Engineer: The target is 5-formyltetrahydrofolate cyclo-ligase from Finegoldia.

Target sequence: MKMNKKEIRKQMLQQRDSISDKQKVDDELLKELENLEEFKNSKNFFVYVSFGSEFNTHKLIKDLLEQGKKVYVPYVKSKGQMIAVEIKSMDDLAPGAYGILEPKNPVESDVKFDFMLVPGLCFDKNKYRIGYGGGFYDRFIDKIGEDSYKVSIVYDFQLVDDLNPEEFDRPVDKLIIQK

Starting minibinder: MLSDEEVKKLKKELMKLGIEVFKEEFGDDFDVEEFAGIFENLVIQVLNSKIYLSPEEIKKKFKLDVYKVAAVMD

Here is the predicted structure of the unmutated complex.
Amino acid sequence: MKMNKKEIRKQMLQQRDSISDKQKVDDELLKELENLEEFKNSKNFFVYVSFGSEFNTHKLIKDLLEQGKKVYVPYVKSKGQMIAVEIKSMDDLAPGAYGILEPKNPVESDVKFDFMLVPGLCFDKNKYRIGYGGGFYDRFIDKIGEDSYKVSIVYDFQLVDDLNPEEFDRPVDKLIIQK
Amino acid sequence: MLSDEEVKKLKKELMKLGIEVFKEEFGDDFDVEEFAGIFENLVIQVLNSKIYLSPEEIKKKFKLDVYKVAAVMD
């Protein structure tokens, strides 16, 4: 079934912007994430730096650094070139384009990640996802995230039955779904 | 420096570039009106930069900023 991705994305963003008691919801999801055995056993984490109404990854990043884990965040170097940059503190980030936080002094890392938090706007029951469809994360996963344990946080409205994925789409390994 | 008319022309060119980048990255799957405000914000940001840039350098910086926003929206 061919879905209208434009309308799905618009609907998902509107609902995400309207979550009641978002901090409480995100805190509960964060607890679930941190209780995963795969999370506890991992040392090298790739985590997006949340913007707007996204799941609050700032708290996750702080937790990881306090636990002595290595944290890597995305940095867009040029057209189609997203790299992973290690940070040691939230103070390593500063607002860039549109106020989006990015590393102040990006140095590309060649580390294989144990654990990867993958963003998305909509997910299906087979763990496939869509965002705006730019493919930045799909290309990044193919490049350096292939062997990582991949997890996505899913708000209750973001889960659908089937996104009808294409042949080269990659599912994540685990969905943590809002109850 | 750039005249008021040259700045107006450059702003229109930057808005067009933002739309072109998003069309290239997302095809017909994006709503231009949804992102128009973001592009306007990026235009203001790049034109108010503390670094003196030529019109071509401004366009290059703006395109990179649009790619950075596109990656967050992906």

All structures and outcomes here come from computation, not measurement.

What happens with p.Gln45Trp and p.Leu64Tyr in the binder?

Analyst: Gln45, in helix 2, hydrogen-bonds to the target backbone at Gly96 and Tyr98. Leu64, in helix 3, grazes target Val76, Lys77 and Ser78. The variant comes out far behind in the prediction, so the starting design remains the reference. Trp45 rests against target Gly96 and Ala97 without those bonds, while Tyr64 hydrogen-bonds to target Tyr75 and the Val76 backbone. Losing the glutamine's bonds may outweigh that gain, though neither change is isolated.

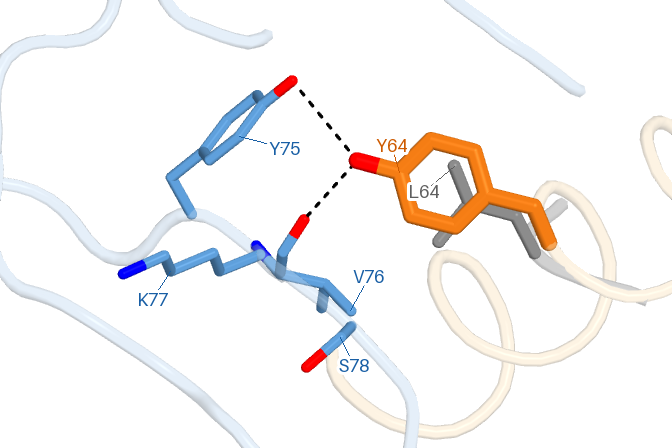
Binder change p.Leu64Tyr near target Tyr75 and Val76, with the old side chain gray, the new one orange and target residues blue. Here and below, any dashes link polar atoms that lie close in one sampled model; a bond that most other predictions lack is treated as absent in the text.

Engineer: What about p.Glu25Val with p.Asn41Gln?

Analyst: Glu25, in helix 1, lightly touches target Lys79, Gly133, Gly134, Phe136 and Arg139. Asn41, in helix 2, lies against target Tyr98. The modelled interaction gets stronger, and both changes enter the reference. Val25 meets Phe136 and Gln41 stays on Tyr98, although binder Asp74 loses some contact. A nonpolar side chain plausibly suits the phenyl ring, but either change could be responsible.

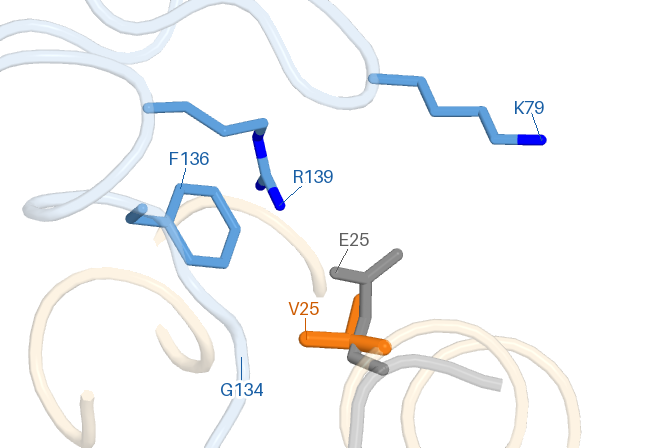
Binder change p.Glu25Val with target Lys79, Gly134, Phe136 and Arg139.

Engineer: How do p.Phe35Tyr and p.Asp65Glu fare?

Analyst: Phe35, in helix 2, contacts target Tyr132, and Asp65, in helix 3, contacts target Ala97. The pair is predicted to be harmful and is dropped. Tyr35 leaves Tyr132. Glu65 gains a hydrogen bond to the Ala97 backbone, but binder Gln45 loses its bonds on either side. The longer acid may disturb that neighboring arrangement.

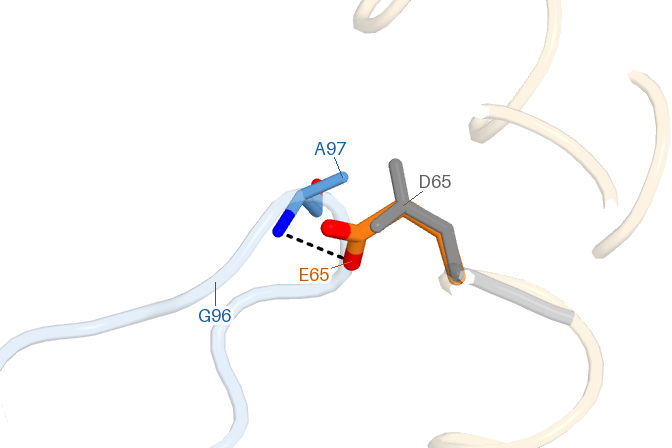
Binder change p.Asp65Glu beside target Gly96 and Ala97.

Engineer: And p.Phe30Tyr with p.Leu42Phe?

Analyst: Phe30, in a binder loop, brushes target Lys6. Leu42, in helix 2, sits against target Ala97 and Tyr98. The modelled interaction gets much weaker, so the reference stands. Both new residues keep the same partners, but binder Gln45 loses its bond to target Gly96. A rigid ring at 42 may be too bulky for this spot.

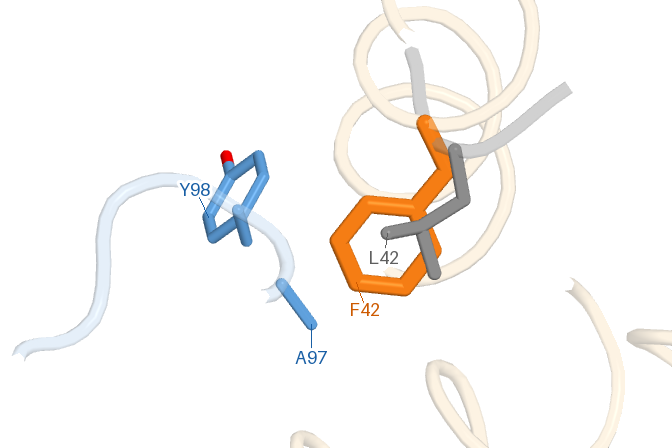
Binder change p.Leu42Phe beside target Ala97 and Tyr98.

Engineer: What if p.Phe30Tyr is paired with p.Phe35Tyr?

Analyst: These phenylalanines brush target Lys6 and contact target Tyr132, respectively. The pair is predicted to be harmless, but is not kept. Tyr30 still grazes Lys6, while Tyr35 has no stable partner. Tolerance of both suggests that p.Leu42Phe and p.Asp65Glu were the costly changes in their variants.

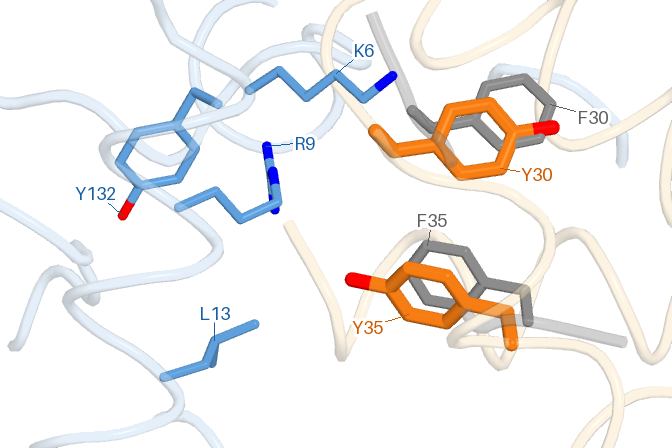
Binder changes p.Phe35Tyr and p.Phe30Tyr with target Lys6, Arg9, Leu13 and Tyr132.

Engineer: What comes of p.Phe35His and p.Val72Ala?

Analyst: Phe35 touches target Tyr132, and Val72, in helix 3, nestles against target Phe51 and Ile100. The prediction comes out about level, leaving the reference in place. Both replacements keep those partners, and new contacts include a salt bridge from binder Glu34 to target Lys10. Alanine may be enough for this hydrophobic patch, or gains elsewhere may compensate.

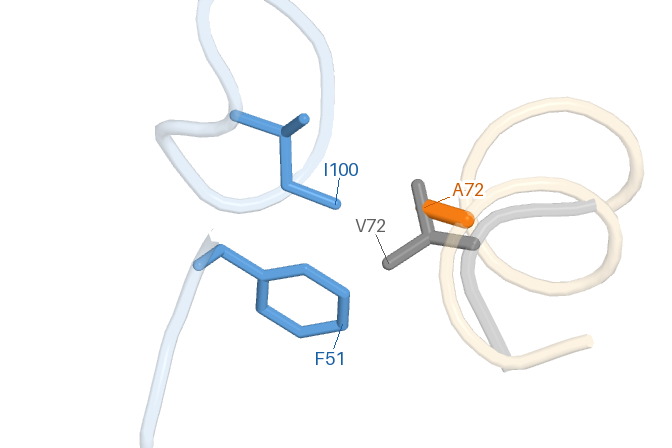
Binder change p.Val72Ala with target Phe51 and Ile100.

Engineer: How about p.Gln45Tyr and p.Lys68Met?

Analyst: Gln45 bonds to the target backbone at Gly96 and Tyr98. Lys68, in helix 3, lies along target Val76 and Ala97 and forms a salt bridge with Glu102. This variant falls behind in the prediction and is set aside. Tyr45 touches Gly96 and Ala97 without hydrogen bonds, and Met68 meets target Val76 and Ile100 but cannot pair with Glu102. Binder Glu24 also loses its bridge to target Lys79. Added packing seems a poor substitute for these polar links.

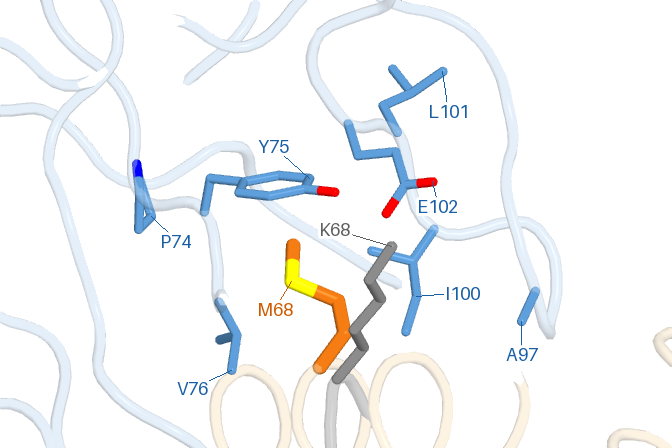
Binder change p.Lys68Met among target Val76, Ala97, Ile100 and Glu102.

Engineer: What do p.Phe35Tyr and p.Ile38Val do?

Analyst: Both sit in helix 2, with Phe35 against target Tyr132 and Ile38 against target Tyr98. The modelled interaction is essentially unchanged, and neither is adopted. Tyr35 only skims target Arg9, while Val38 still reaches Tyr98. A smaller branched side chain appears sufficient there.

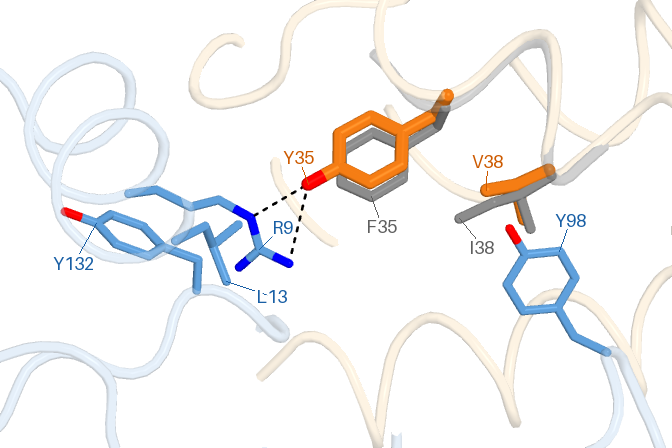
Binder changes p.Phe35Tyr and p.Ile38Val with target Arg9, Leu13, Tyr98 and Tyr132.

Engineer: And p.Asp29Tyr with p.Ile38Tyr?

Analyst: In the reference, loop residue Asp29 has only glancing contact with target Lys5, Lys6 and Arg9, and Ile38 leans on target Tyr98. The modelled interaction gets weaker, so both are discarded. Tyr29 reaches target Lys5 and Tyr132, and Tyr38 stays on Tyr98. The contacts show no clear cause. Removing an acid near basic residues or crowding position 38 could each matter.

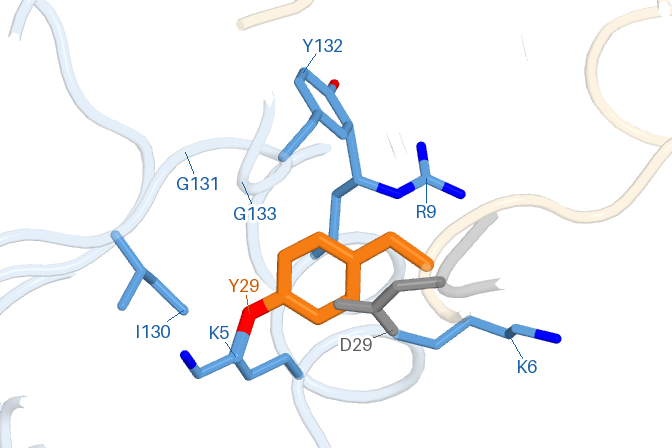
Binder change p.Asp29Tyr near target Lys5, Lys6, Arg9 and Tyr132.

Engineer: What follows from p.Gln41His and p.Ala70Gly?

Analyst: Gln41 contacts target Tyr98, and Ala70, in helix 3, contacts target Phe136. Together the changes are predicted to be harmful, and the reference holds. His41 remains against Tyr98, but Gly70 hardly reaches Phe136. Glycine removes a methyl group and tends to destabilize helices, which could explain the loss, though histidine may contribute.

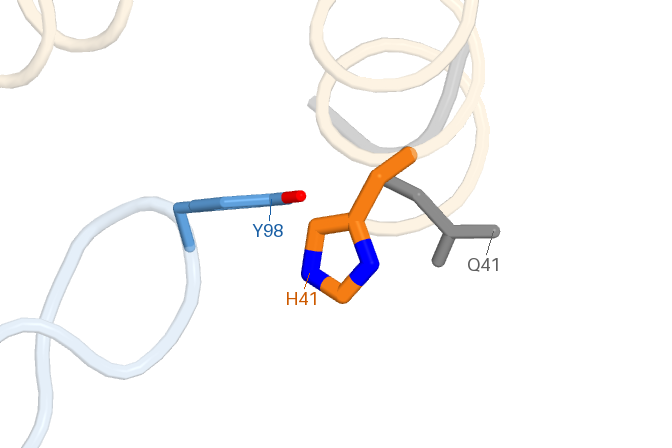
Binder change p.Gln41His beside target Tyr98.

Engineer: How does p.Glu24Gln with p.Asp31Glu compare?

Analyst: Glu24, in helix 1, forms a salt bridge with target Lys79, while loop residue Asp31 skims target Lys6 and Lys10. The variant roughly ties in the prediction and is not carried forward. Gln24 loses the bridge, and Glu31 settles against Lys6. Either the bridge matters little or the effects offset each other.

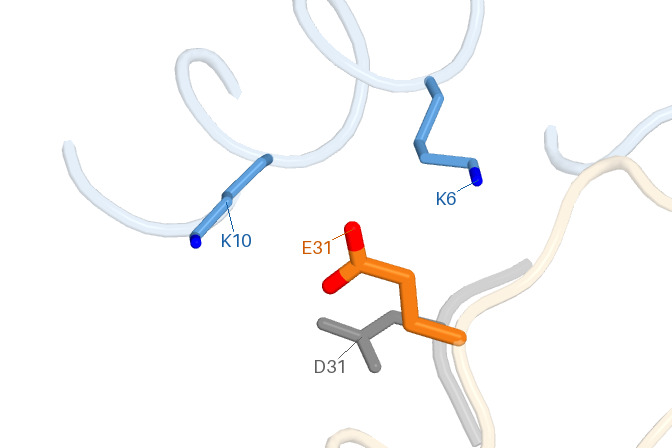
Binder change p.Asp31Glu with target Lys6 and Lys10.

Engineer: What about p.Glu24Asp and p.Val69Met?

Analyst: Glu24 both lies against target Lys79 and pairs with its charge. Val69, in helix 3, is at the fringe of target Ala97, Tyr98 and Ile100. The prediction puts this variant behind, so it is dropped. Asp24 keeps the bridge but loses the packing, while Met69 presses against Tyr98 and Ile100. The shorter acid may fit less well, or methionine may crowd the site.

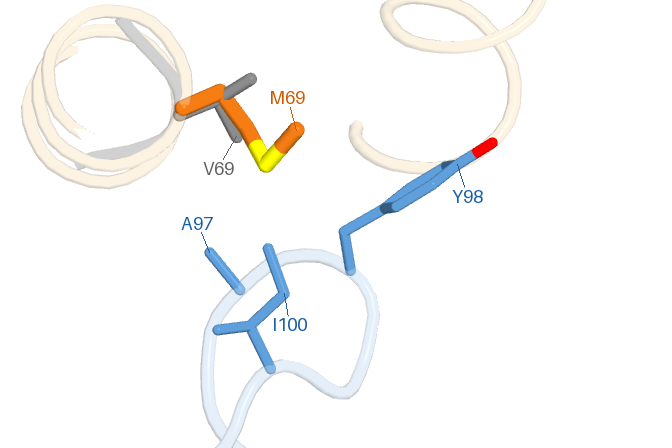
Binder change p.Val69Met near target Ala97, Tyr98 and Ile100.

Engineer: And p.Glu34Asp with p.Phe35Leu?

Analyst: Glu34, in helix 2, grazes target Leu13 and Tyr132, and Phe35 rests on that tyrosine. These changes are predicted to be harmless, and the reference stays. Asp34 brushes target Lys10, and Leu35 makes no lasting contact. Neither position seems to contribute much.

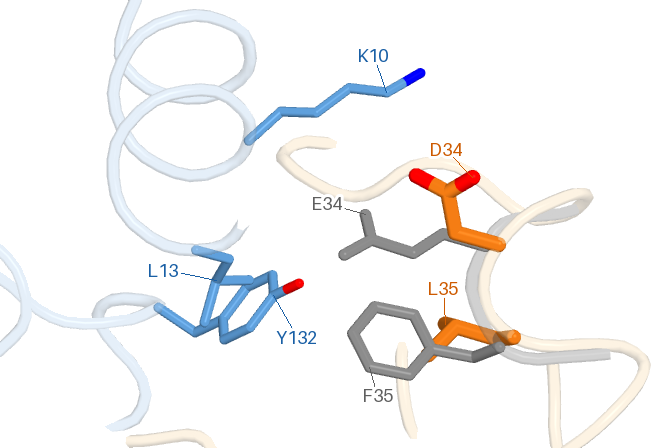
Binder changes p.Glu34Asp and p.Phe35Leu with target Lys10, Leu13 and Tyr132.

Engineer: What happens with p.Asp65Asn and p.Met73Phe?

Analyst: Both are in helix 3, where Asp65 touches target Ala97 and Met73 touches target Tyr132. The variant comes out ahead in the prediction and becomes the reference. Asn65 and Phe73 keep those partners, and binder Asp31 gains contact with target Lys6. Phenylalanine may offer favorable ring-to-ring packing, while asparagine removes a charge without adding length. Their contributions cannot be separated.

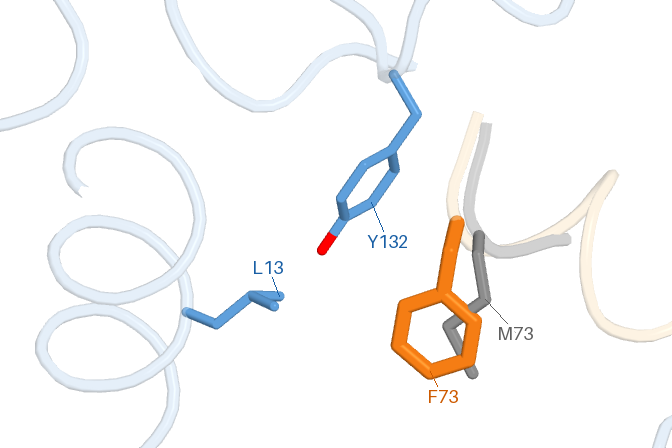
Binder change p.Met73Phe with target Leu13 and Tyr132.

Engineer: How do p.Val25Glu and p.Phe26Ala fare?

Analyst: In helix 1 of this reference, Val25 lightly touches target Gly133, Gly134 and Phe136, and Phe26 sits against target Tyr132. The modelled interaction gets far weaker, and neither change is kept. Glu25 makes a backbone-to-backbone hydrogen bond with Gly134, but Ala26 scarcely reaches Tyr132. Losing the large ring probably leaves a gap, although restoring the acid at 25 may also cost something.

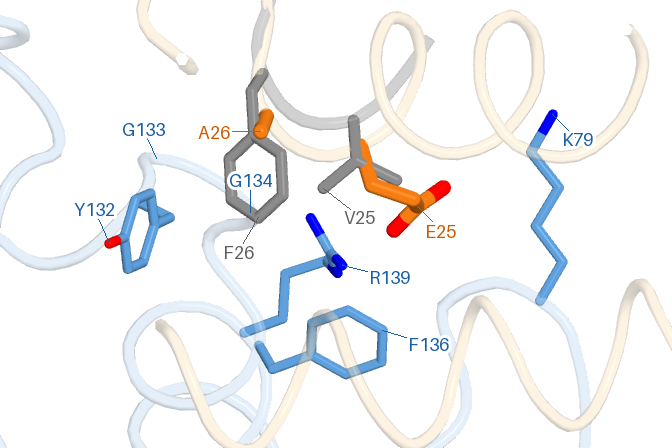
Binder changes p.Val25Glu and p.Phe26Ala near target Tyr132, Gly133, Gly134 and Phe136.

Engineer: What about p.Asp29Asn with p.Phe35Trp?

Analyst: Here Asp29 contacts target Lys5 and hydrogen-bonds through its own backbone to target Arg9, while Phe35 meets target Tyr132. The prediction is about even, so the reference is retained. Asn29 keeps only the Lys5 contact, Trp35 finds no consistent partner, and binder Asp31 loses a salt bridge to target Lys10. These contacts appear dispensable.

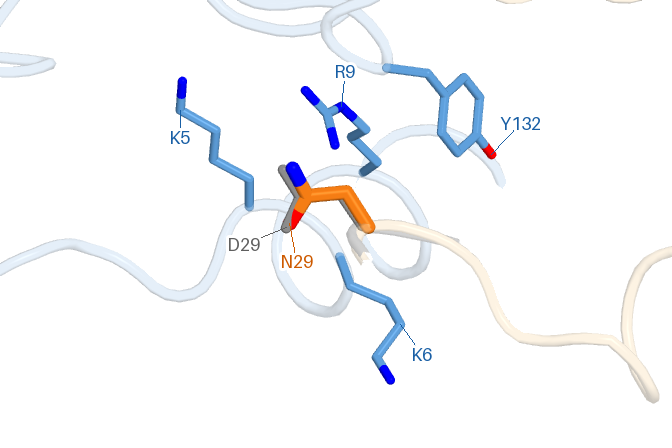
Binder change p.Asp29Asn with target Lys5, Lys6, Arg9 and Tyr132.

Engineer: Which design is best overall?

Analyst: The one carrying p.Glu25Val, p.Asn41Gln, p.Asp65Asn and p.Met73Phe. It comes out ahead of the start in the prediction, with a confidently modelled interface.

Final sequence: MLSDEEVKKLKKELMKLGIEVFKEVFGDDFDVEEFAGIFEQLVIQVLNSKIYLSPEEIKKKFKLNVYKVAAVFD

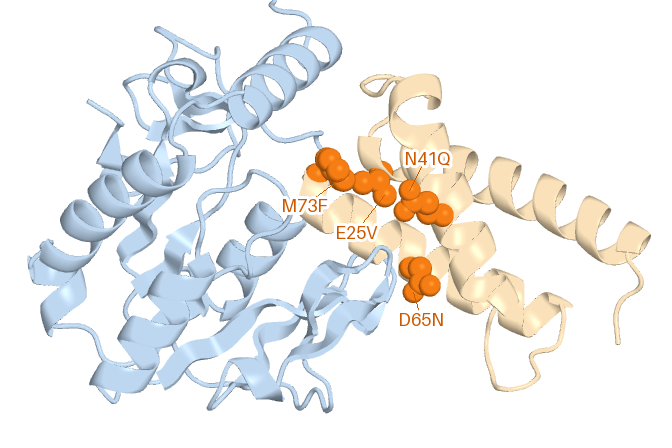
The whole final complex, with the target pale blue, the binder pale orange and side chains that differ from the start as orange spheres.

Engineer: What does this target want from a binder?

Analyst: The predictions favor aromatic side chains at binder positions 26 and 73 against target Tyr132, and small nonpolar ones at 25, 70 and 71 near target Phe136. Binder Asp74 hydrogen-bonds to the backbone there, though no variant changes it.

Along target Gly96 to Tyr98, they favor a close fit: binder Gln45 for backbone hydrogen bonds, modest aliphatic residues at 38, 42 and 69, and neutral amides at 41 and 65. Binder Lys68 supplies a positive charge for target Glu102. Binder position 35 accepts varied side chains, and 72 accepts valine or alanine.

The predictions argue against bulky rings at 38, 42 and 45, longer side chains at 65 and 69, and trimming 26 or 70. Because the changes come in pairs, each preference is an inference. Every variant that disrupts the hydrogen bonds of Gln45 falls behind in the prediction, even when it adds contacts elsewhere.